Mutating a nanobody against a haloacid dehalogenase

The target is a haloacid dehalogenase from Corynebacterium: MKLLVDLPGTLVRTPRDARDRALLQAAGIYDVASEQAQKFWQVFAGLRPAYFSGDLGDQRFWQQMIARVGLDDCDIAEAIAADTNPSNHLDTEVWGCIDSLLDAGMSVGGTANCPLSQAQNLRSQHPQFAELDALVLSCDIGVALPDERMLEVAADAIGGSVRETMFISTNEGHLAAAAELGMCARLYLGVGQLCELVDQVSR

The starting binder is a nanobody (VHH): QLQLVESGGGLVQAGGSMRLSCAASGFYARQIMGWHRQAPGKQRELVAKIDGGSPDYDDSVKGRFTISRDNTKNTVYLQMNSLKVEDTAVYYCAATYNLFFRSKTYWGQGTQVTVSS

A model of the two together, with the target as the first chain:
């Protein structure tokens, strides 16, 4: 059995309230409950797949945000910085379990949807990720979850078939894509779930 | 699974031309596409590659070979002009994509190009 971990909300945490406030502030939106804020998040969500795949670069993504939302006071440089905030914190308990699985000879890889700027931050901040058998980022390969092709690349990169692969994620759409491929898709329930895996492979 | 299928090889007279094609099918990845060749008794060597529309060539083929890519068909081409006997080799399509701290290369099965004098 091989393991893929979807990094957001598992191995890597972002203080979402702080990031979301910084994004709205960079966009010139100061009322988080406004109709403009609601429109911002709707358009943001709609454009993220192309941004995650790298089809939209930083400038074009924010130009589209400005045009579609009708932003008058957006500082694009500040918005890029807020979106790629280095507050992507490693969960050290989760990493400890992953490191133990690797030491026991299990193949372990990761997936993440992220734009190119965020990928650069992850590389610089978390050199220990080089210990993973693979880390597949949407911007590096040009497709993004829930596109099943991202999971096919990831399963191959850790040396397995989809049938040999457990996929752990917080995202229901990503879990559905994994299940459709025939992976063992599991909702992330907390570090205790990984501790149980460590016990199984170590004993 | 990414699969690479070469076509267009065969026998050609020296000074002639030939166009190789490589169709990628299966999963998509942002990749550097390229052509390598292996002559009898020699190591496989890079001929040409294309990264996002930016071509790069081995010195031995500059000015004679042209690599191009059709992104809508996920197909890469090698136009070979002014062929020489020393261009005789099995030509392999390659796709390389980066996976954070490492890269992964996929290979086609190869197509024979024979240049007769």
């Amino acid at each position: 059995m091989k393991l893929l971990v979807d990094l957001p909300g598992t191995l890597v945490r972002t203080p979402r309230d702080a990031r979301d406030r910084a994004l709205l502030q960079a966009a010139g939106i100061y009322d988080v409950a406004s109709e403009q804020a609601q429109k911002f998040w709707q358009v943001f969500a709609g454009l993220r797949p192309a941004y995650f795949s790298g089809d939209l670069g930083d400038q074009r993504f924010w130009q589209q945000m400005i045009a579609r939302v009708g932003l008058d006071d957006c500082d694009i440089a500040e918005a890029i910085a807020a979106d790629t905030n280095p507050s992507n914190h490693l969960d050290t308990e989760v990493w400890g379990c992953i490191d133990s699985l690797l030491d026991a000879g299990m193949s372990v890889g990761g997936t993440a949807n992220c734009p190119l700027s965020q990928a650069q931050n992850l590389r610089s901040q978390h050199p220990q990720f080089a210990e993973l058998d693979a880390l597949v980022l949407s911007c590096d390969i040009g497709v993004a979850l829930p596109d099943e092709r991202m999971l096919e690349v990831a399963a191959d990169a850790i040396g397995g078939s989809v049938r040999e692969t457990m996929f752990i994620s917080t995202n229901e759409g990503h879990l559905a894509a994994a299940a459709e491929l025939g992976m063992c898709a599991r909702l992330y329930l907390g570090v205790g779930q990984l501790c149980e895996l460590v016990d199984q492979v170590s004993r | 699974q990414l699969q690479l299928v070469e076509s267009g090889g065969g026998l050609v007279q020296a000074g002639g031309s030939m166009r190789l094609s490589c169709a990628a099918s299966g999963f998509y990845a942002r990749q550097i596409m390229g052509w390598h060749r292996q002559a009898p008794g020699k190591q496989r060597e890079l001929v040409a590659k294309i990264d996002g529309g930016s071509p790069d060539y081995d010195d031995s083929v500059k000015g004679r070979f042209t690599i191009s890519r059709d992104n809508t068909k996920n197909t890469v081409y090698l136009q070979m002009n002014s062929l020489k006997v020393e261009d005789t080799a099995v030509y392999y399509c390659a796709a390389t994509y980066n996976l954070f701290f490492r890269s992964k290369t996929y290979w086609g099965q190869g197509t024979q190009v024979t240049v007769s004098s």

The site on the target includes a hydrophobic strand, A134 to L137, and the helices and loops around it. These supply nonpolar side chains such as F129, I141 and V153, and charged ones such as D55, R123, R149, E152 and D156.

All structures and outcomes here are computed, not measured, with each mutation's effect inferred from a predicted complex. Each step is compared with the parent, the best design so far. Numbering is sequential along each chain and follows no antibody scheme.

1. Y to P at position 97, in CDR3. The starting design has no reliable docking position, so no contacts can be assigned to its residues. The mutation is expected to reduce affinity. Proline lacks an amide hydrogen and restricts the backbone, which may distort the base of the loop.

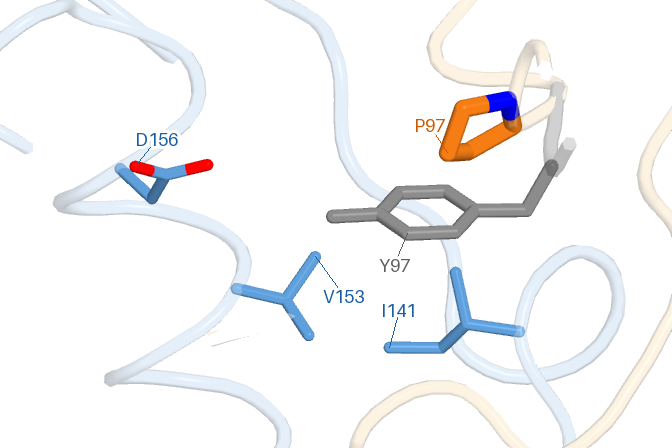
Y to P at position 97, with the old side chain gray, the new one orange, and target residues I141, V153 and D156 blue. Here and below, any dashes link polar atoms that lie close in one sampled model; the description keeps to bonds found in a majority of the models.

2. L to K at position 99 puts a charge in place of a hydrophobic CDR3 side chain. The predicted effect is negative. The docking remains uncertain, but lysine would be costly to bury against a nonpolar surface.

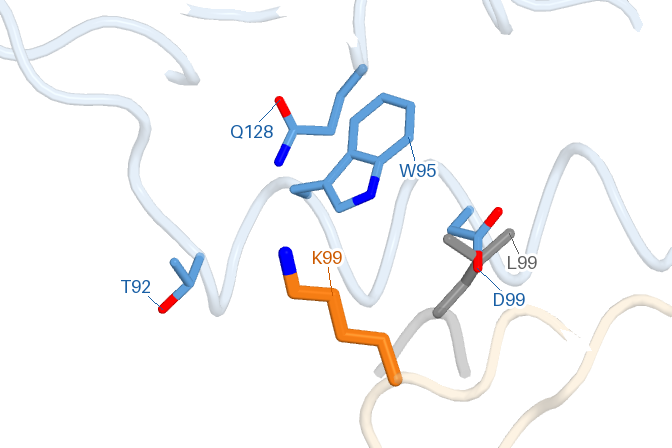
L to K at position 99, with the old binder overlaid on the new pose near target T92, W95, D99 and Q128.

3. F to M at position 100 exchanges an aromatic ring in CDR3 for a flexible but still sizable side chain. Predicted affinity is essentially unchanged, and the parent is kept.

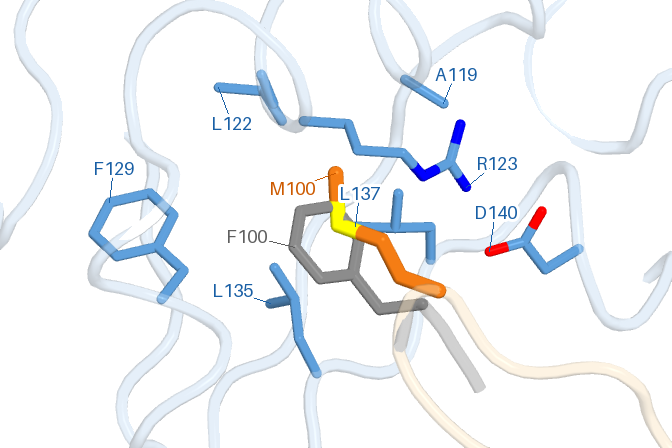
F to M at position 100, near target R123, F129, L135 and L137.

4. R to T at position 30 shortens a CDR1 side chain and removes its charge. This variant is expected to be a weaker binder. Arginine's reach or charge may matter, though neither model is dependable enough to show how.

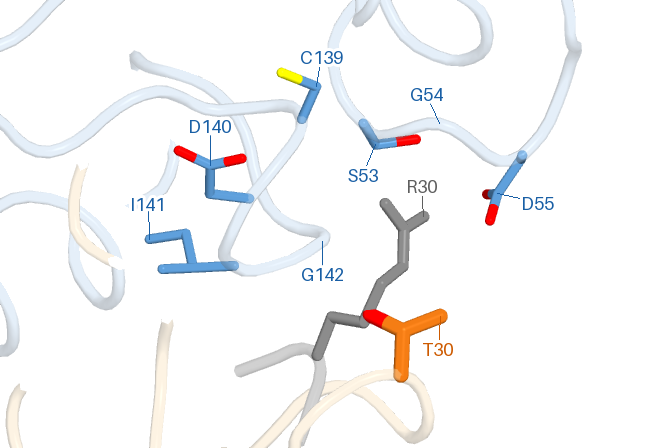
R to T at position 30, near target S53, D55, I141 and G142.

5. R to L at position 30 comes with R to V at position 102, in CDR3. Together they are expected to reduce affinity. Two positive charges disappear at once, so the loss cannot be assigned to either.

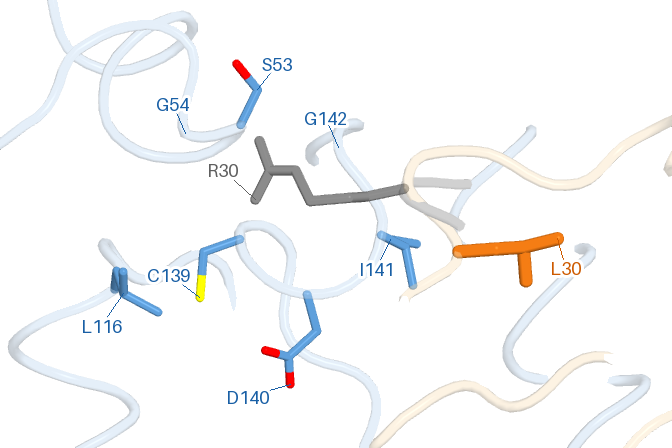
R to L at position 30, near target S53, I141 and G142.

6. Y to F at position 97 removes only a hydroxyl group. The predicted effect is neutral, and tyrosine stays. The hydroxyl appears to add little in this poorly defined complex.

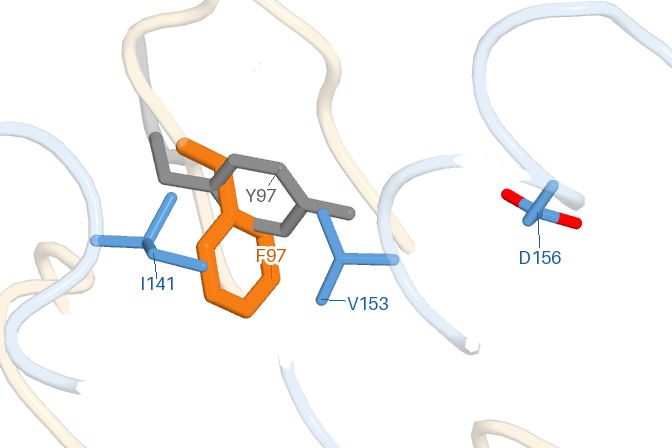
Y to F at position 97, near target I141, V153 and D156.

7. Y to R at position 28, in CDR1, is paired with R to H at position 102. A weaker binder is expected. With the binder's placement unresolved, contacts offer no explanation.

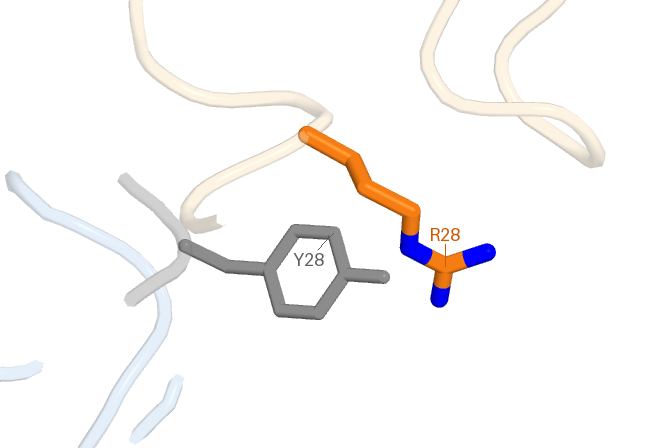
Y to R at position 28, with the old binder overlaid on the new pose and no target residue near enough to draw.

8. F to I at position 101 replaces a CDR3 ring with a smaller, branched side chain. The predicted effect is negative. Hydrophobicity alone seems insufficient here, and the ring's size or shape may count.

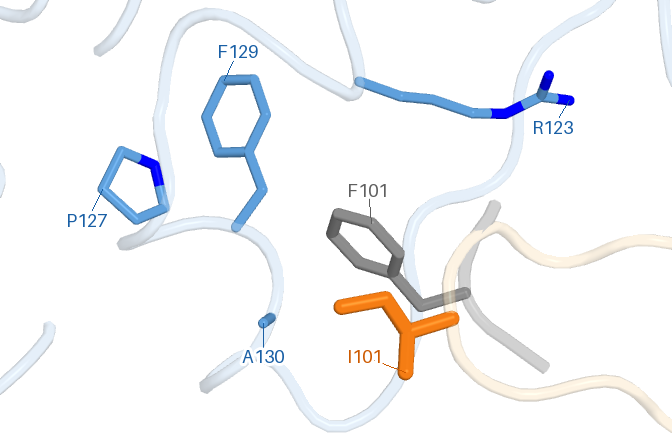
F to I at position 101, near target R123, P127, F129 and A130.

9. F to K at position 27, in CDR1, is expected to reduce affinity. An aromatic residue here often supports the loop's fold in nanobodies, but no trustworthy contacts confirm that explanation.

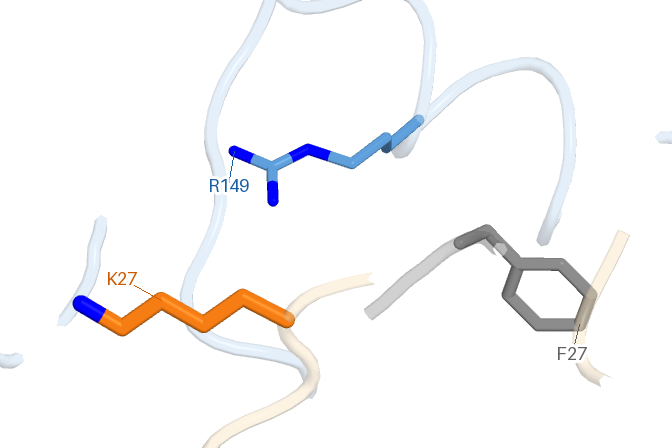
F to K at position 27, with the old binder overlaid on the new pose near target R149.

10. F to A at position 100 trims the side chain to a methyl group, still in the starting design. This is expected to enhance affinity greatly, and the variant becomes the parent. The complex is now well defined: binder A100 rests against target R123, L135 and L137, and forms a main-chain hydrogen bond with the backbone of L135. A small residue probably lets the loop approach the strand more closely than phenylalanine or methionine allows.

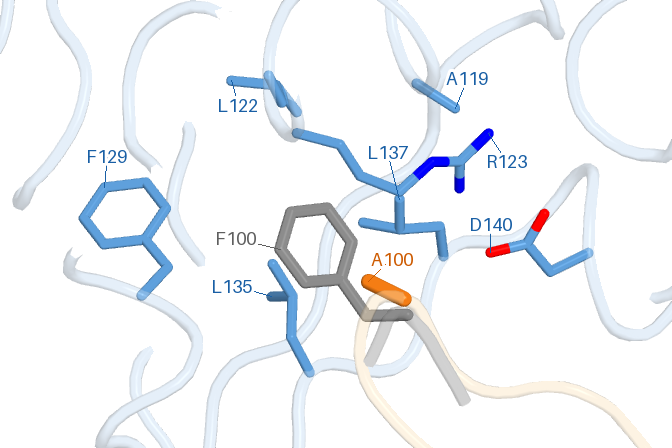
F to A at position 100, near target R123, F129, L135 and L137.

11. A to Y at position 100 is combined with Y to H at position 106, also in CDR3. In the parent, A100 lies against the target strand, while Y106 touches and hydrogen bonds to target D156. The predicted effect is strongly negative, and the binder loses its defined placement. Renewed bulk at 100 is a plausible cause, although replacing Y106 may contribute.

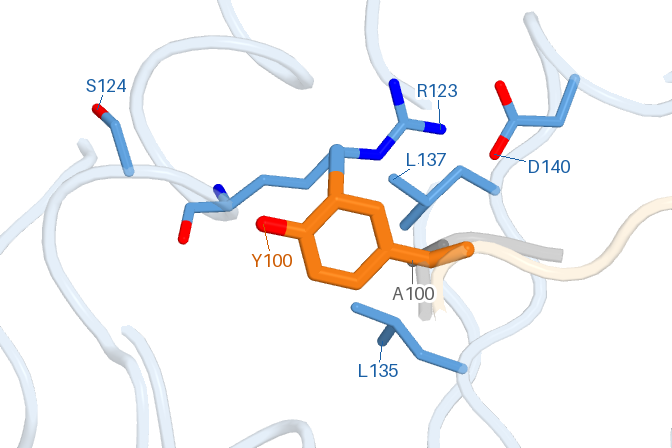
A to Y at position 100, near target R123, L135 and L137.

12. Y to P at position 97 is now made in the A100 parent, where the tyrosine only grazes target I141 and V153. The result is expected to be a much weaker binder, and its docking becomes uncertain. Such light contacts hardly explain so large a loss, which again suggests that proline disturbs the loop's backbone.

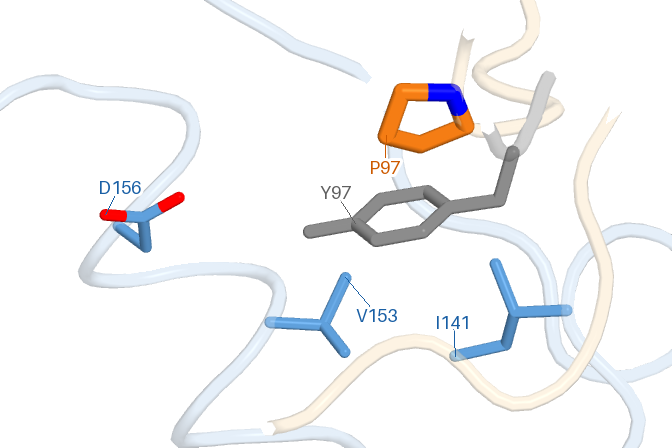
Y to P at position 97, near target I141, V153 and D156.

13. Y to T at position 28 removes a ring that leans on target V153. The predicted effect is positive, and T28 is carried forward. Threonine hydrogen bonds to the backbone of target I141 and sits against V143 and R149, while binder L2 takes up contact with V153. A short hydroxyl-bearing side chain seems well suited to meeting the target's backbone here.

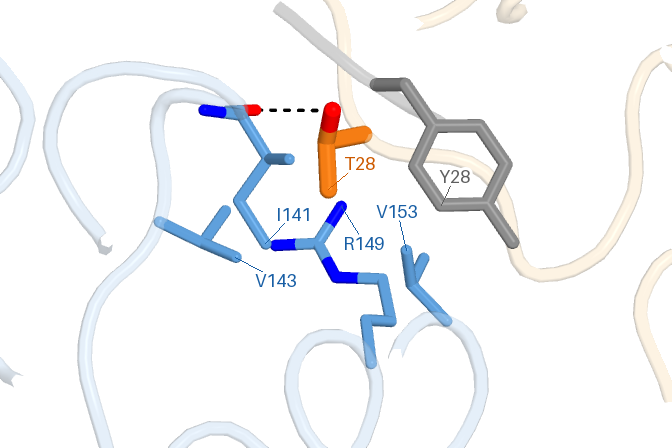
Y to T at position 28, near target I141, V143, R149 and V153.

14. G to W at position 26, in CDR1, accompanies F to T at position 101. The glycine skims target R149 and E152, and the phenylalanine nestles among target R123, F129, A130 and L135. The pair is expected to reduce affinity sharply. Binder W26 contacts target R149 and V153 and hydrogen bonds to E152, but T101 makes only glancing contacts, and binder L2, A100 and R102 each lose an interaction. Loss of the ring at 101 would fit step 8, though tryptophan may share the blame.

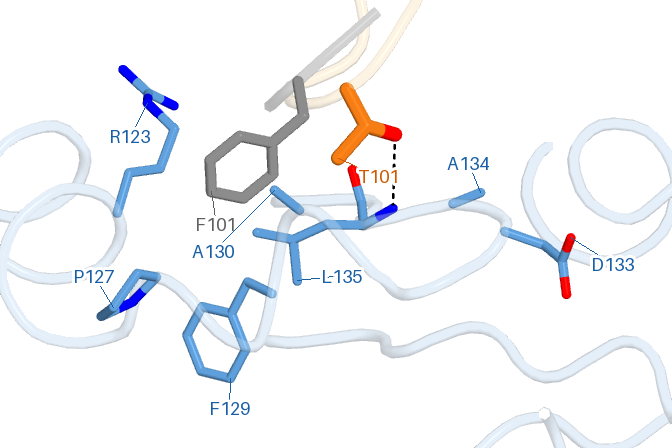
F to T at position 101, near target R123, F129, A130 and L135.

15. N to E at position 98 and K to L at position 104 both alter CDR3. The asparagine brushes target D140, and the lysine forms a salt bridge with target D156. This variant is expected to be a stronger binder, and both mutations are kept. E98 remains marginal to the interface, whereas L104 lies against target D156 and A157. Binder R102 shifts its hydrogen bond from the backbone of target A130 to that of A157, binder L2 moves from target V153 to E152, and binder A100 leaves target L137. Nonpolar packing may be worth more than a salt bridge that competes with water, but neither mutation is tested alone.

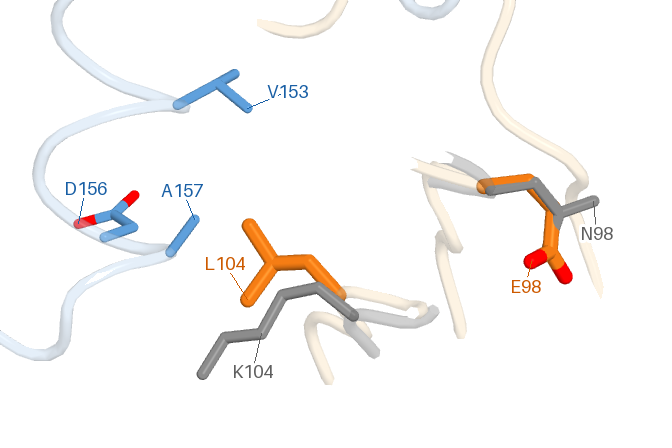
K to L at position 104 and N to E at position 98, with target V153, D156 and A157.

16. Y to F at position 97 is joined by R to S at position 102. The tyrosine now rests on target I141 and V153, while the arginine contacts target A134 and hydrogen bonds to the backbone of A157. Expected affinity is about the same, so the parent stays. F97 preserves the ring's contacts, but S102 finds no lasting partner. Binder G26 and Q31 gain hydrogen bonds, Q1 and F27 lose theirs, and T28 parts from target V143. These changes may roughly cancel.

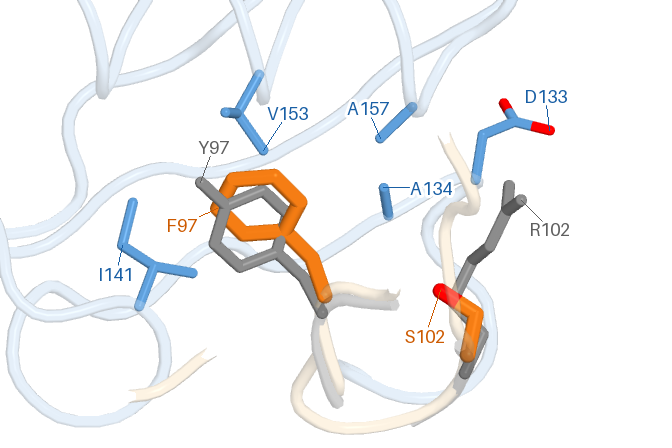
Y to F at position 97 and R to S at position 102, with target A134, I141, V153 and A157.

The best design is that of step 15, which carries T28, E98, A100 and L104 and is expected to be a much stronger binder than the start: QLQLVESGGGLVQAGGSMRLSCAASGFTARQIMGWHRQAPGKQRELVAKIDGGSPDYDDSVKGRFTISRDNTKNTVYLQMNSLKVEDTAVYYCAATYELAFRSLTYWGQGTQVTVSS

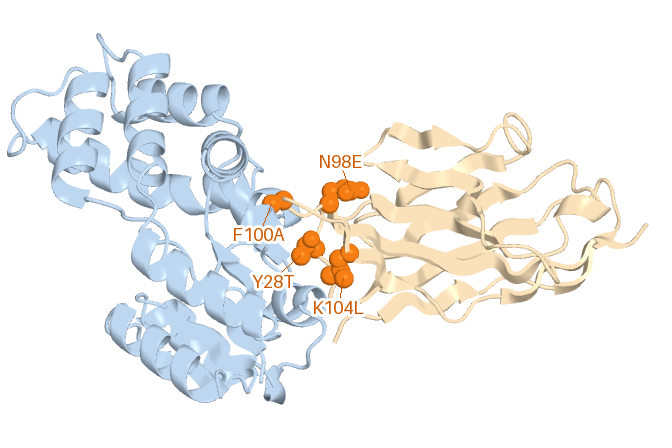
The final complex, with the target pale blue, the binder pale orange, and side chains that differ from the start as orange spheres.

Against this target, the predictions favor a CDR3 that lies close to the hydrophobic strand. That means a small residue at binder position 100, bonding through its backbone to target L135, flanked by leucine at 99 against V136 and phenylalanine at 101 against R123, F129, A130 and L135. Either tyrosine or phenylalanine serves at 97, over target I141 and V153. Binder L104, introduced together with E98, joins Y106 in covering target D156.

In CDR1, the predictions favor a short hydrogen-bonding threonine at 28 and retention of F27 and R30, the arginine forming a salt bridge with target D55 in the final model. They disfavor proline at 97, lysine at 27 or 99, a bulky residue at 100, and loss of the ring at 101.